The target is dTTP/UTP pyrophosphatase from Anaerofustis.

Target sequence: MRKIILASASPRRKELLKLLDIDFDIIVSTCEEVFDEELSVYENLKNIAYSKAYDVFKDNGDNLVIGADTIVYLEGRVLLKPKDKDDARGMIKSLSGKTHSVISGISVITKEKSLKTAVETKVTFKELNDEEIEGYINTNEPYDKAGGYAVQGIAGKFISKIEGDYFNVVGLSISTLYDMLKEFR

Starting minibinder: MKLIKVIAMDDGDMALIFRDGDKKYQAYVAYDPDTDTFSVLGRNFPDSVTDEDFEAIAEEYRRRNY

Backbone model:
Amino acid sequence: MRKIILASASPRRKELLKLLDIDFDIIVSTCEEVFDEELSVYENLKNIAYSKAYDVFKDNGDNLVIGADTIVYLEGRVLLKPKDKDDARGMIKSLSGKTHSVISGISVITKEKSLKTAVETKVTFKELNDEEIEGYINTNEPYDKAGGYAVQGIAGKFISKIEGDYFNVVGLSISTLYDMLKEFR
Amino acid sequence: MKLIKVIAMDDGDMALIFRDGDKKYQAYVAYDPDTDTFSVLGRNFPDSVTDEDFEAIAEEYRRRNY
């Protein structure tokens, strides 16, 4: 069986990949992420996931390499990691009482072929009052998370509905990746 | 073989990047705060290079920069 490499340092993706009960190595991608405003969000995420995988694959050509990228997408805007507390407040306020998308790109590369895909999951926040928002942004959780929140963390109490793959919201759709890996047997 | 870059992660993990002539290599070492130790979670070196070398390098880096 070919050695599997995860081209990501994400703590969540490391833990999620273990759910497939496979051996894998971590080799971090160092390429810059480029978002092309002329392409759809889906195409961008597929391309970014591919670029991350390829950056590692080019030096590990006998291996199977997995790349991934995830964004929070609300009403035409990509919500990145908050820059500071005021930014986090604005993000959480904008998510309050609304349904947004968590979209991930996943790519798998070997010397014989490559696949890339995008996965969308919809997440609905309850209406939040100012005390709930202030309490949350005063924790450490928002500041290294796209959209300023983690579904599996403190913000879990704010979420009323998930339509799609929960693991995609955490950072990697395990069922999608499982199906993709079947194509490389 | 020469260490040319350390990418430190917020959780204490490190990617150690080396050069040997024209080739670049990486070892990814995870930090365990409960034991204050490192372990190798990934590498693309020849089998003759041991994980203990990378753990020692990570310990030295953390001592100097933490």

All structures and outcomes here are computed rather than measured, with each effect judged by comparing predicted interfaces.

## Trial 1: L41E

The starting design is our first reference, the design against which a substitution is judged. Its L41, on strand 4, rests against target I26 and shares a backbone hydrogen bond with it. The L41E substitution is predicted to boost affinity for the target, and this variant becomes the reference.

E41 keeps the backbone bond and trades the nonpolar contact for a salt bridge with target K14, while binder Y28 loses its hydrogen bond to that lysine. Beside a positive charge, a carboxylate is apparently worth more than the contacts given up.

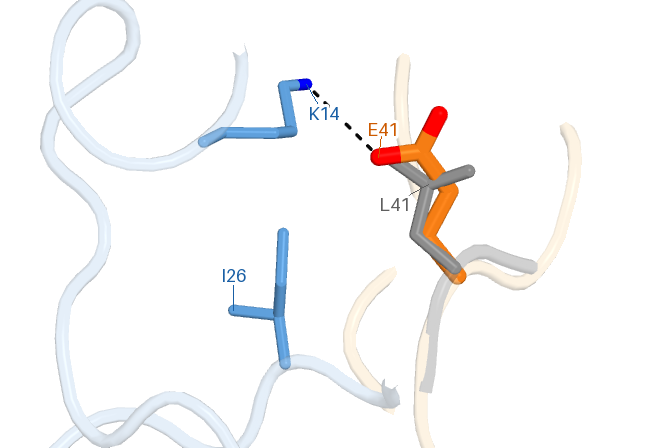
L41E beside target K14 and I26, with the old side chain in gray, the new one in orange and target residues in blue. Only one of the repeated predictions is pictured each time, with dashes for its possible hydrogen bonds; the discussion ignores those that don't recur across predictions.

## Trial 2: K24Q and E41M

K24Q changes a strand 3 lysine that only grazes target D59, and E41M replaces the glutamate paired with target K14. If both are engineered into this binder, the target is expected to find it a far looser partner. The reference stands.

M41 lies against target K14, F24 and I26 but cannot form a salt bridge. Binder D11 now pairs with target K14 and touches target P11, while binder R43 and N44 lose their hydrogen bonds to the target. Losing the charge at position 41 is a plausible cause, although K24Q may contribute.

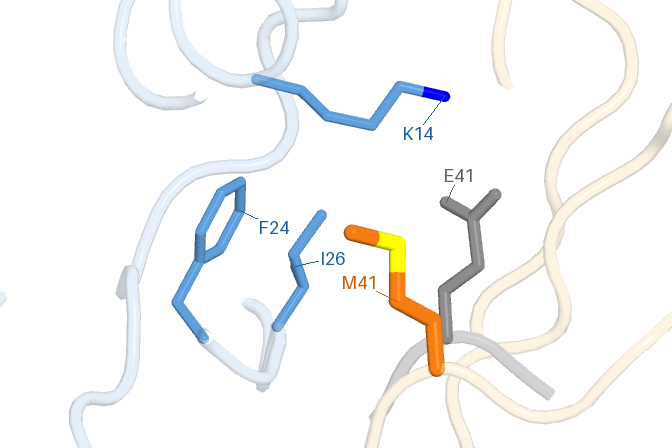
E41M with target K14, F24 and I26.

## Trial 3: M9P and D11N

Binder M9, on strand 1, sits against target A9 and V28, and D11, in the following loop, brushes target P11. In the model, M9P with D11N likely leaves complex formation about as favorable as before, so the reference is kept.

Both new residues settle against target P11. Position 9 gives up its former partners, and the hydrogen bonds from binder R43 and N44 disappear again. The new packing may offset these losses. Notice that losing those hydrogen bonds does not always bring a predicted penalty.

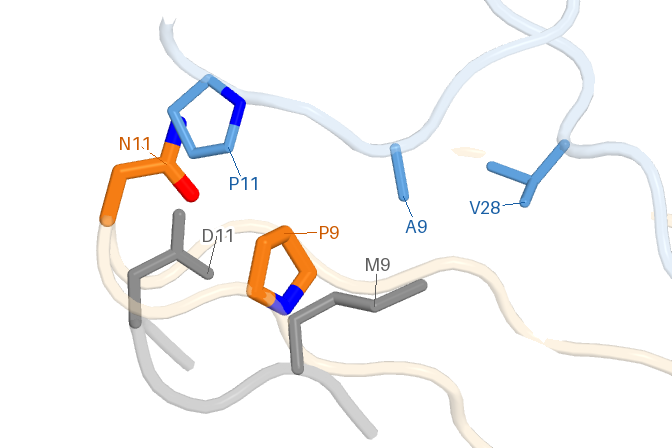
M9P and D11N with target A9, P11 and V28.

## Trial 4: R43S

Binder R43, on strand 4, hydrogen-bonds through its backbone to target K3 and D25. Following R43S, predicted affinity decreases relative to the reference, and arginine stays.

S43 makes the same backbone bonds, so direct contacts do not explain the drop. One possibility is that arginine's positive charge offers a longer-range attraction to the acidic target D25, which serine cannot supply.

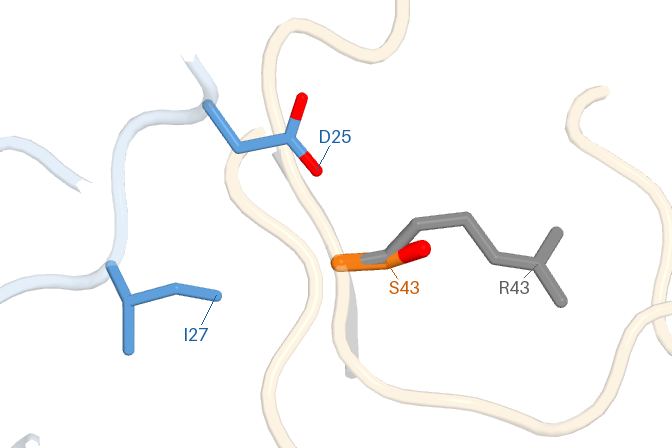
R43S with target D25 and I27.

## Trial 5: G42F and N44Q

Binder G42, on strand 4, makes glancing contact with target D25, I26 and I27. Binder N44, in a loop, touches target N60 and hydrogen-bonds to it. Together, G42F and N44Q are predicted to compromise affinity severely, and neither is kept.

The variant cannot be placed reliably on the target, so there are no new contacts to inspect. A phenyl ring may not fit where glycine lies close to the target strand, and the longer glutamine may misplace its amide. This trial cannot separate the two effects.

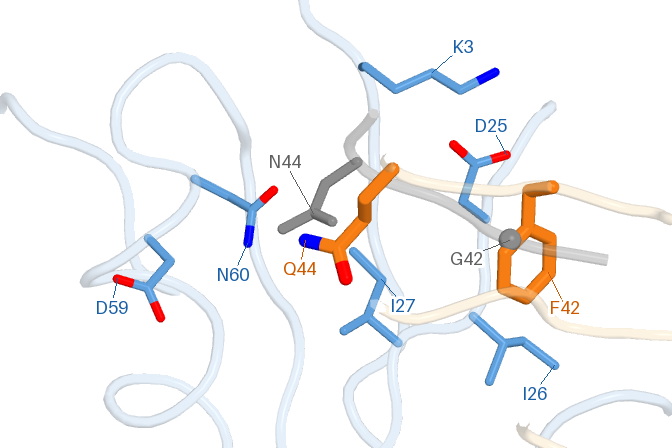
G42F and N44Q with target K3, D25, I26, I27, D59 and N60.

## Trial 6: M9F and F54L

M9F puts an aromatic ring where methionine contacts target A9 and V28. F54L shrinks a helix 1 residue that has no consistent contact with the target. With both built in, the target is predicted to find the binder a far tighter partner. This variant, which also carries L41E, is the new reference.

F9 meets the same target residues as methionine did, and L54 still makes no lasting contact, so the contacts alone do not account for the gain. A rigid ring may cover the small nonpolar patch better, or leucine may adjust the binder's own packing. Neither substitution can take sole credit.

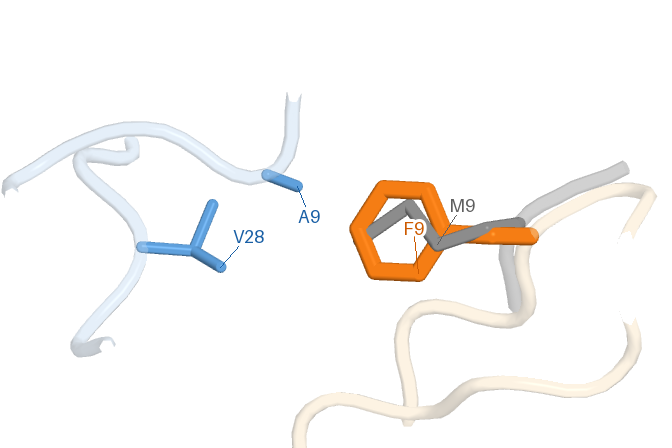
M9F with target A9 and V28.

## Trial 7: Q26H and E41T

Binder Q26, on strand 3, lies across target I27 and V28 and hydrogen-bonds to the latter's backbone. Binder E41 holds the salt bridge to target K14 and the backbone bond to target I26. By prediction, Q26H with E41T strongly disfavors complex formation, and the reference is unchanged.

No dependable binding arrangement emerges. Threonine lacks the charge to pair with lysine, and histidine may not reproduce the hydrogen-bond geometry of glutamine. Either change, or both, could be responsible.

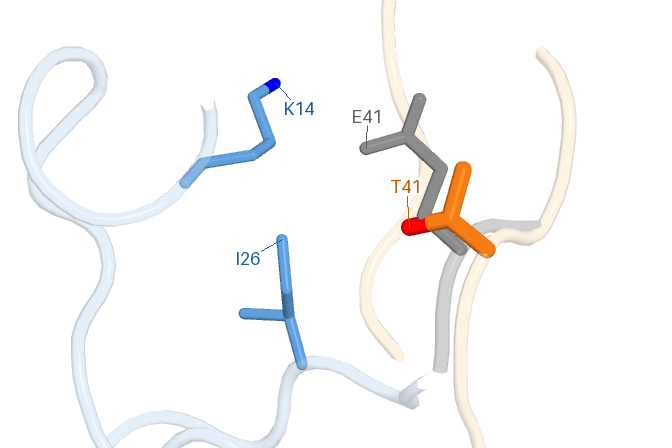
E41T, with the variant laid onto the reference pose, beside target K14 and I26.

## Trial 8: G42R

In the current reference, G42 only skims target D25 and I26. Following G42R, the binder's computed affinity falls steeply, so glycine is retained.

Locally, R42 looks attractive: it leans on target D25 and I27, forms a salt bridge with that aspartate and hydrogen-bonds to target N60. However, the whole binder shifts. Binder I7 reaches target A9 and binder F9 reaches target P11 and K14, but binder F9, A15 and Y28 all lose hold of target V28. Making room for arginine seems to cost more than its contacts repay, which is why you should inspect the whole interface after a substitution.

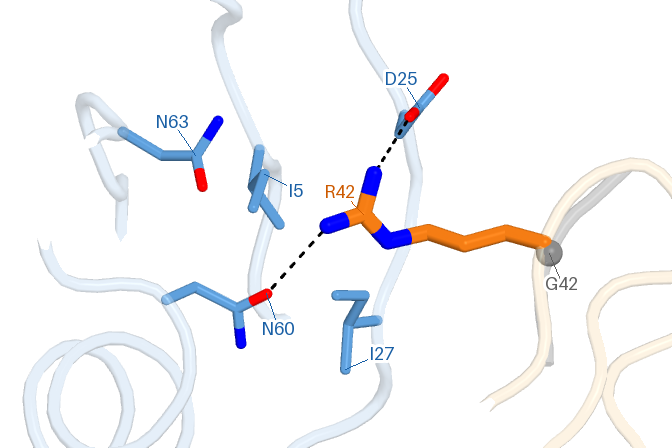
G42R, with the old binder laid onto the new pose, among target I5, D25, I27, N60 and N63.

## Trial 9: Q26W and Y28I

Both substitutions fall on strand 3. Binder Q26 contacts target I27 and V28, bonding to the valine's backbone, and binder Y28 covers target A9, I26 and V28. The Q26W and Y28I pair is predicted to weaken binding greatly and is set aside.

The model finds no convincing placement for this variant. Tryptophan may be too bulky to stand in for the glutamine amide, and isoleucine may be too short to span the surface under the tyrosine ring. Their separate contributions are unknown.

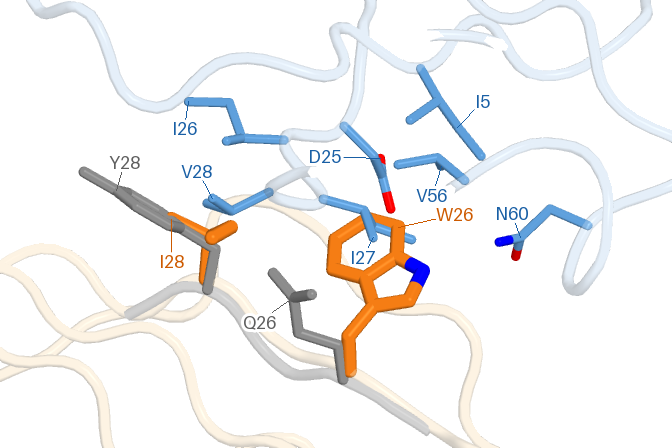
Q26W and Y28I, laid onto the reference pose, with target I5, D25, I26, I27, V28, V56 and N60.

## Trial 10: G42L

G42L adds a branched, nonpolar side chain where glycine lightly touches target D25 and I26. If it is introduced, the target is expected to find the binder a much looser partner. The reference remains.

The binder's position on the target becomes uncertain. Leucine and arginine differ in chemistry, yet each is costly on its own, which points to size as the problem. Glycine probably lets strand 4 approach closely enough for its neighbors to make their backbone hydrogen bonds.

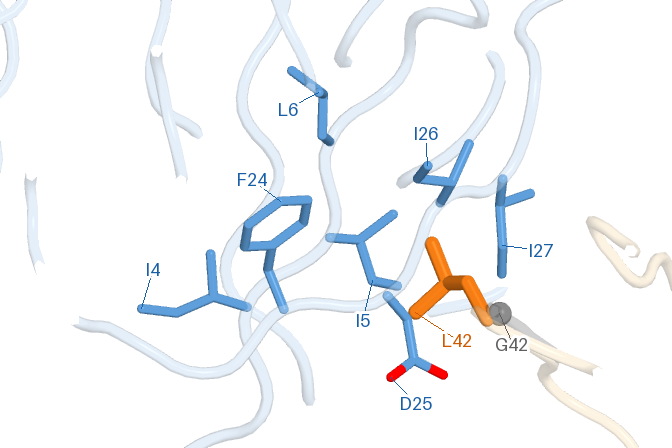
G42L, laid onto the reference pose, with target I4, I5, L6, F24, D25, I26 and I27.

## Trial 11: R43D

R43D reverses the charge of the residue whose backbone bonds to target K3 and D25. According to the model, it likely disfavors complex formation, and it is not carried forward.

The backbone bonds survive, but D43 puts a negative charge close to target D25. Repulsion may contribute. Since neutral serine also lowers predicted affinity, though, the loss of arginine is the explanation that covers both.

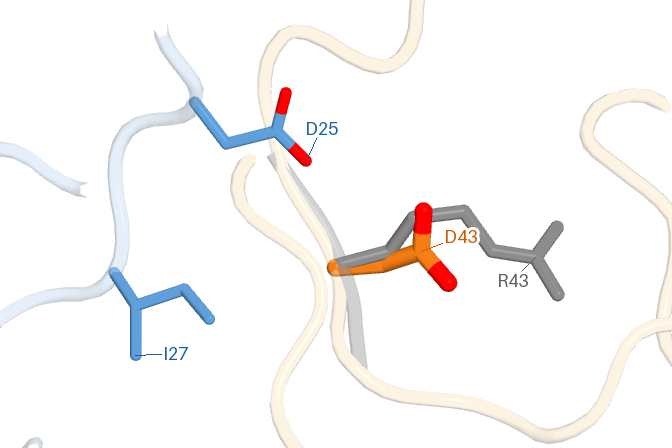
R43D with target D25 and I27.

## Trial 12: A15L

Binder A15, on strand 2, tucks its methyl group against target V28. After A15L, modelled affinity drops sharply compared with the reference, and alanine stays.

L15 still touches target V28, but binder F9 and Y28 no longer do, and F9 picks up target P11. Binder R43 loses its backbone bond to target K3, and binder D10 comes near the like-charged target D144. The larger side chain probably acts as a wedge, holding its neighbors away from the valine.

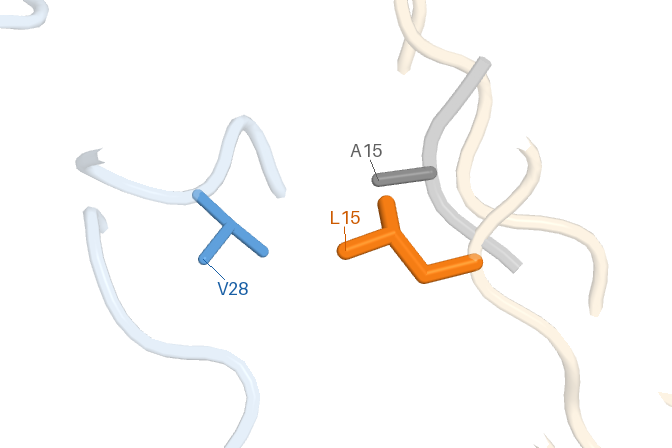
A15L with target V28.

## Trial 13: D11R

The binder's loop residue D11 has only marginal contact with target P11. The D11R substitution is predicted to leave affinity essentially intact, and the reference is kept.

R11 finds no lasting partner on the target. When even a charge reversal matters so little, the side chain probably lies outside the working interface.

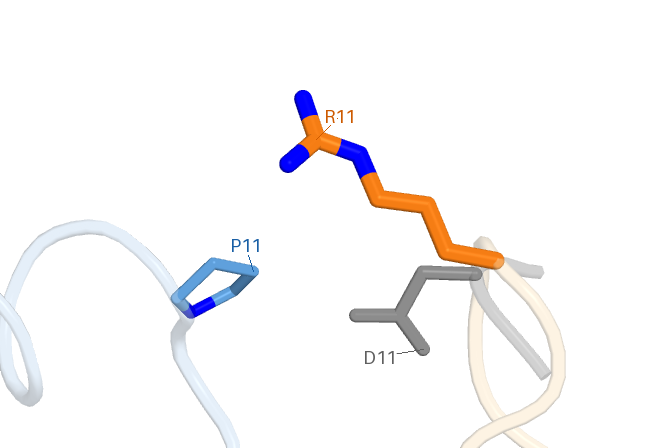
D11R with target P11.

## Trial 14: R43E

R43E places a longer acid than aspartate at the position that bonds through its backbone to target K3 and D25. With this substitution, the target is predicted to find the binder a looser partner, so the reference holds.

E43 preserves both bonds, and again the contacts offer no direct explanation. Serine, aspartate and glutamate all fall short of arginine, consistent with a benefit from its positive charge or its long side chain.

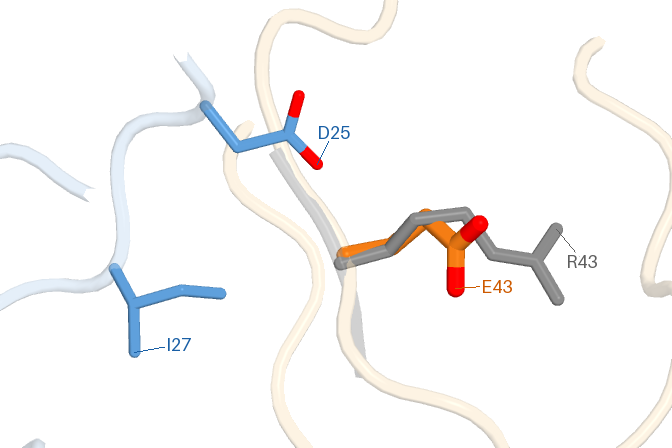
R43E with target D25 and I27.

## Trial 15: A15E and R43D

A15E replaces the alanine resting on target V28, and R43D replaces the arginine whose backbone engages target K3 and D25. The pair is computed to disfavor complex formation heavily and is dropped.

No trustworthy pose is obtained. R43D alone carries a smaller penalty, so A15E appears to add damage. Glutamate would bring both bulk and charge into a snug nonpolar site that already accommodates leucine poorly.

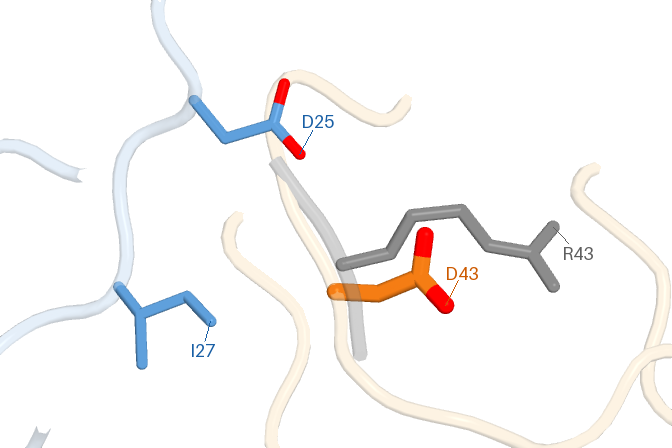
R43D with target D25 and I27.

## Trial 16: D11V and E41I

D11V alters the loop residue that grazes target P11. E41I replaces the glutamate that pairs with target K14 and bonds to the backbone of target I26. Following both, predicted affinity decreases greatly, and the reference stays.

I41 keeps the backbone bond but loses the salt bridge, V11 makes no stable contact, and binder D10 approaches the like charge of target D144. Because position 11 tolerates other residues, E41I is the likelier cause, though it is not tested alone.

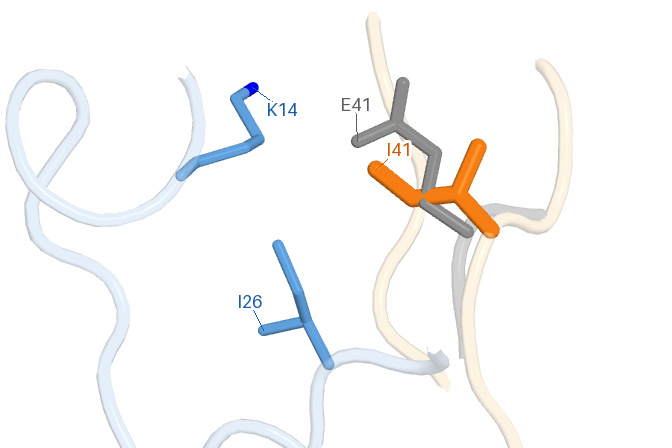
E41I with target K14 and I26.

## The resulting design

The best design is the trial 6 variant, which carries M9F, L41E and F54L. It is predicted to bind far better than the starting design, and its interface is modelled with confidence.

Final sequence: MKLIKVIAFDDGDMALIFRDGDKKYQAYVAYDPDTDTFSVEGRNFPDSVTDEDLEAIAEEYRRRNY

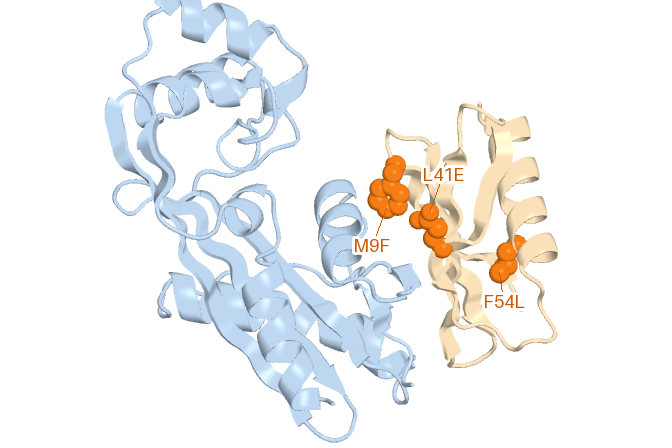
The whole final complex, with the target in pale blue, the binder in pale orange and the side chains changed by M9F, L41E and F54L as orange spheres.

## What this target wants

The predictions favor a binder that lays strand 4 along the target strand running from D25 to I27, with backbone hydrogen bonds from binder positions 41 and 43. Glutamate is preferred at 41, where it joins binder D13 in pairing with target K14. Glycine is preferred at 42, apparently to allow a close approach, and arginine at 43.

They also favor a close-fitting cluster over target A9 and V28: phenylalanine at binder position 9, a small alanine at 15, tyrosine at 28, and glutamine at 26 to bond with the target backbone. At the edge, binder N44 hydrogen-bonds to target N60, and binder K23 to the backbone of target D59. The preferences at binder positions 9, 26, 28 and 44 rest on paired substitutions, so F9 is best kept with L54, and K23 is untested.

The changes to avoid, by these predictions, are bulk at binder positions 15 and 42, an uncharged residue at 41, and serine or an acid at 43. Binder position 11 appears the most free to vary.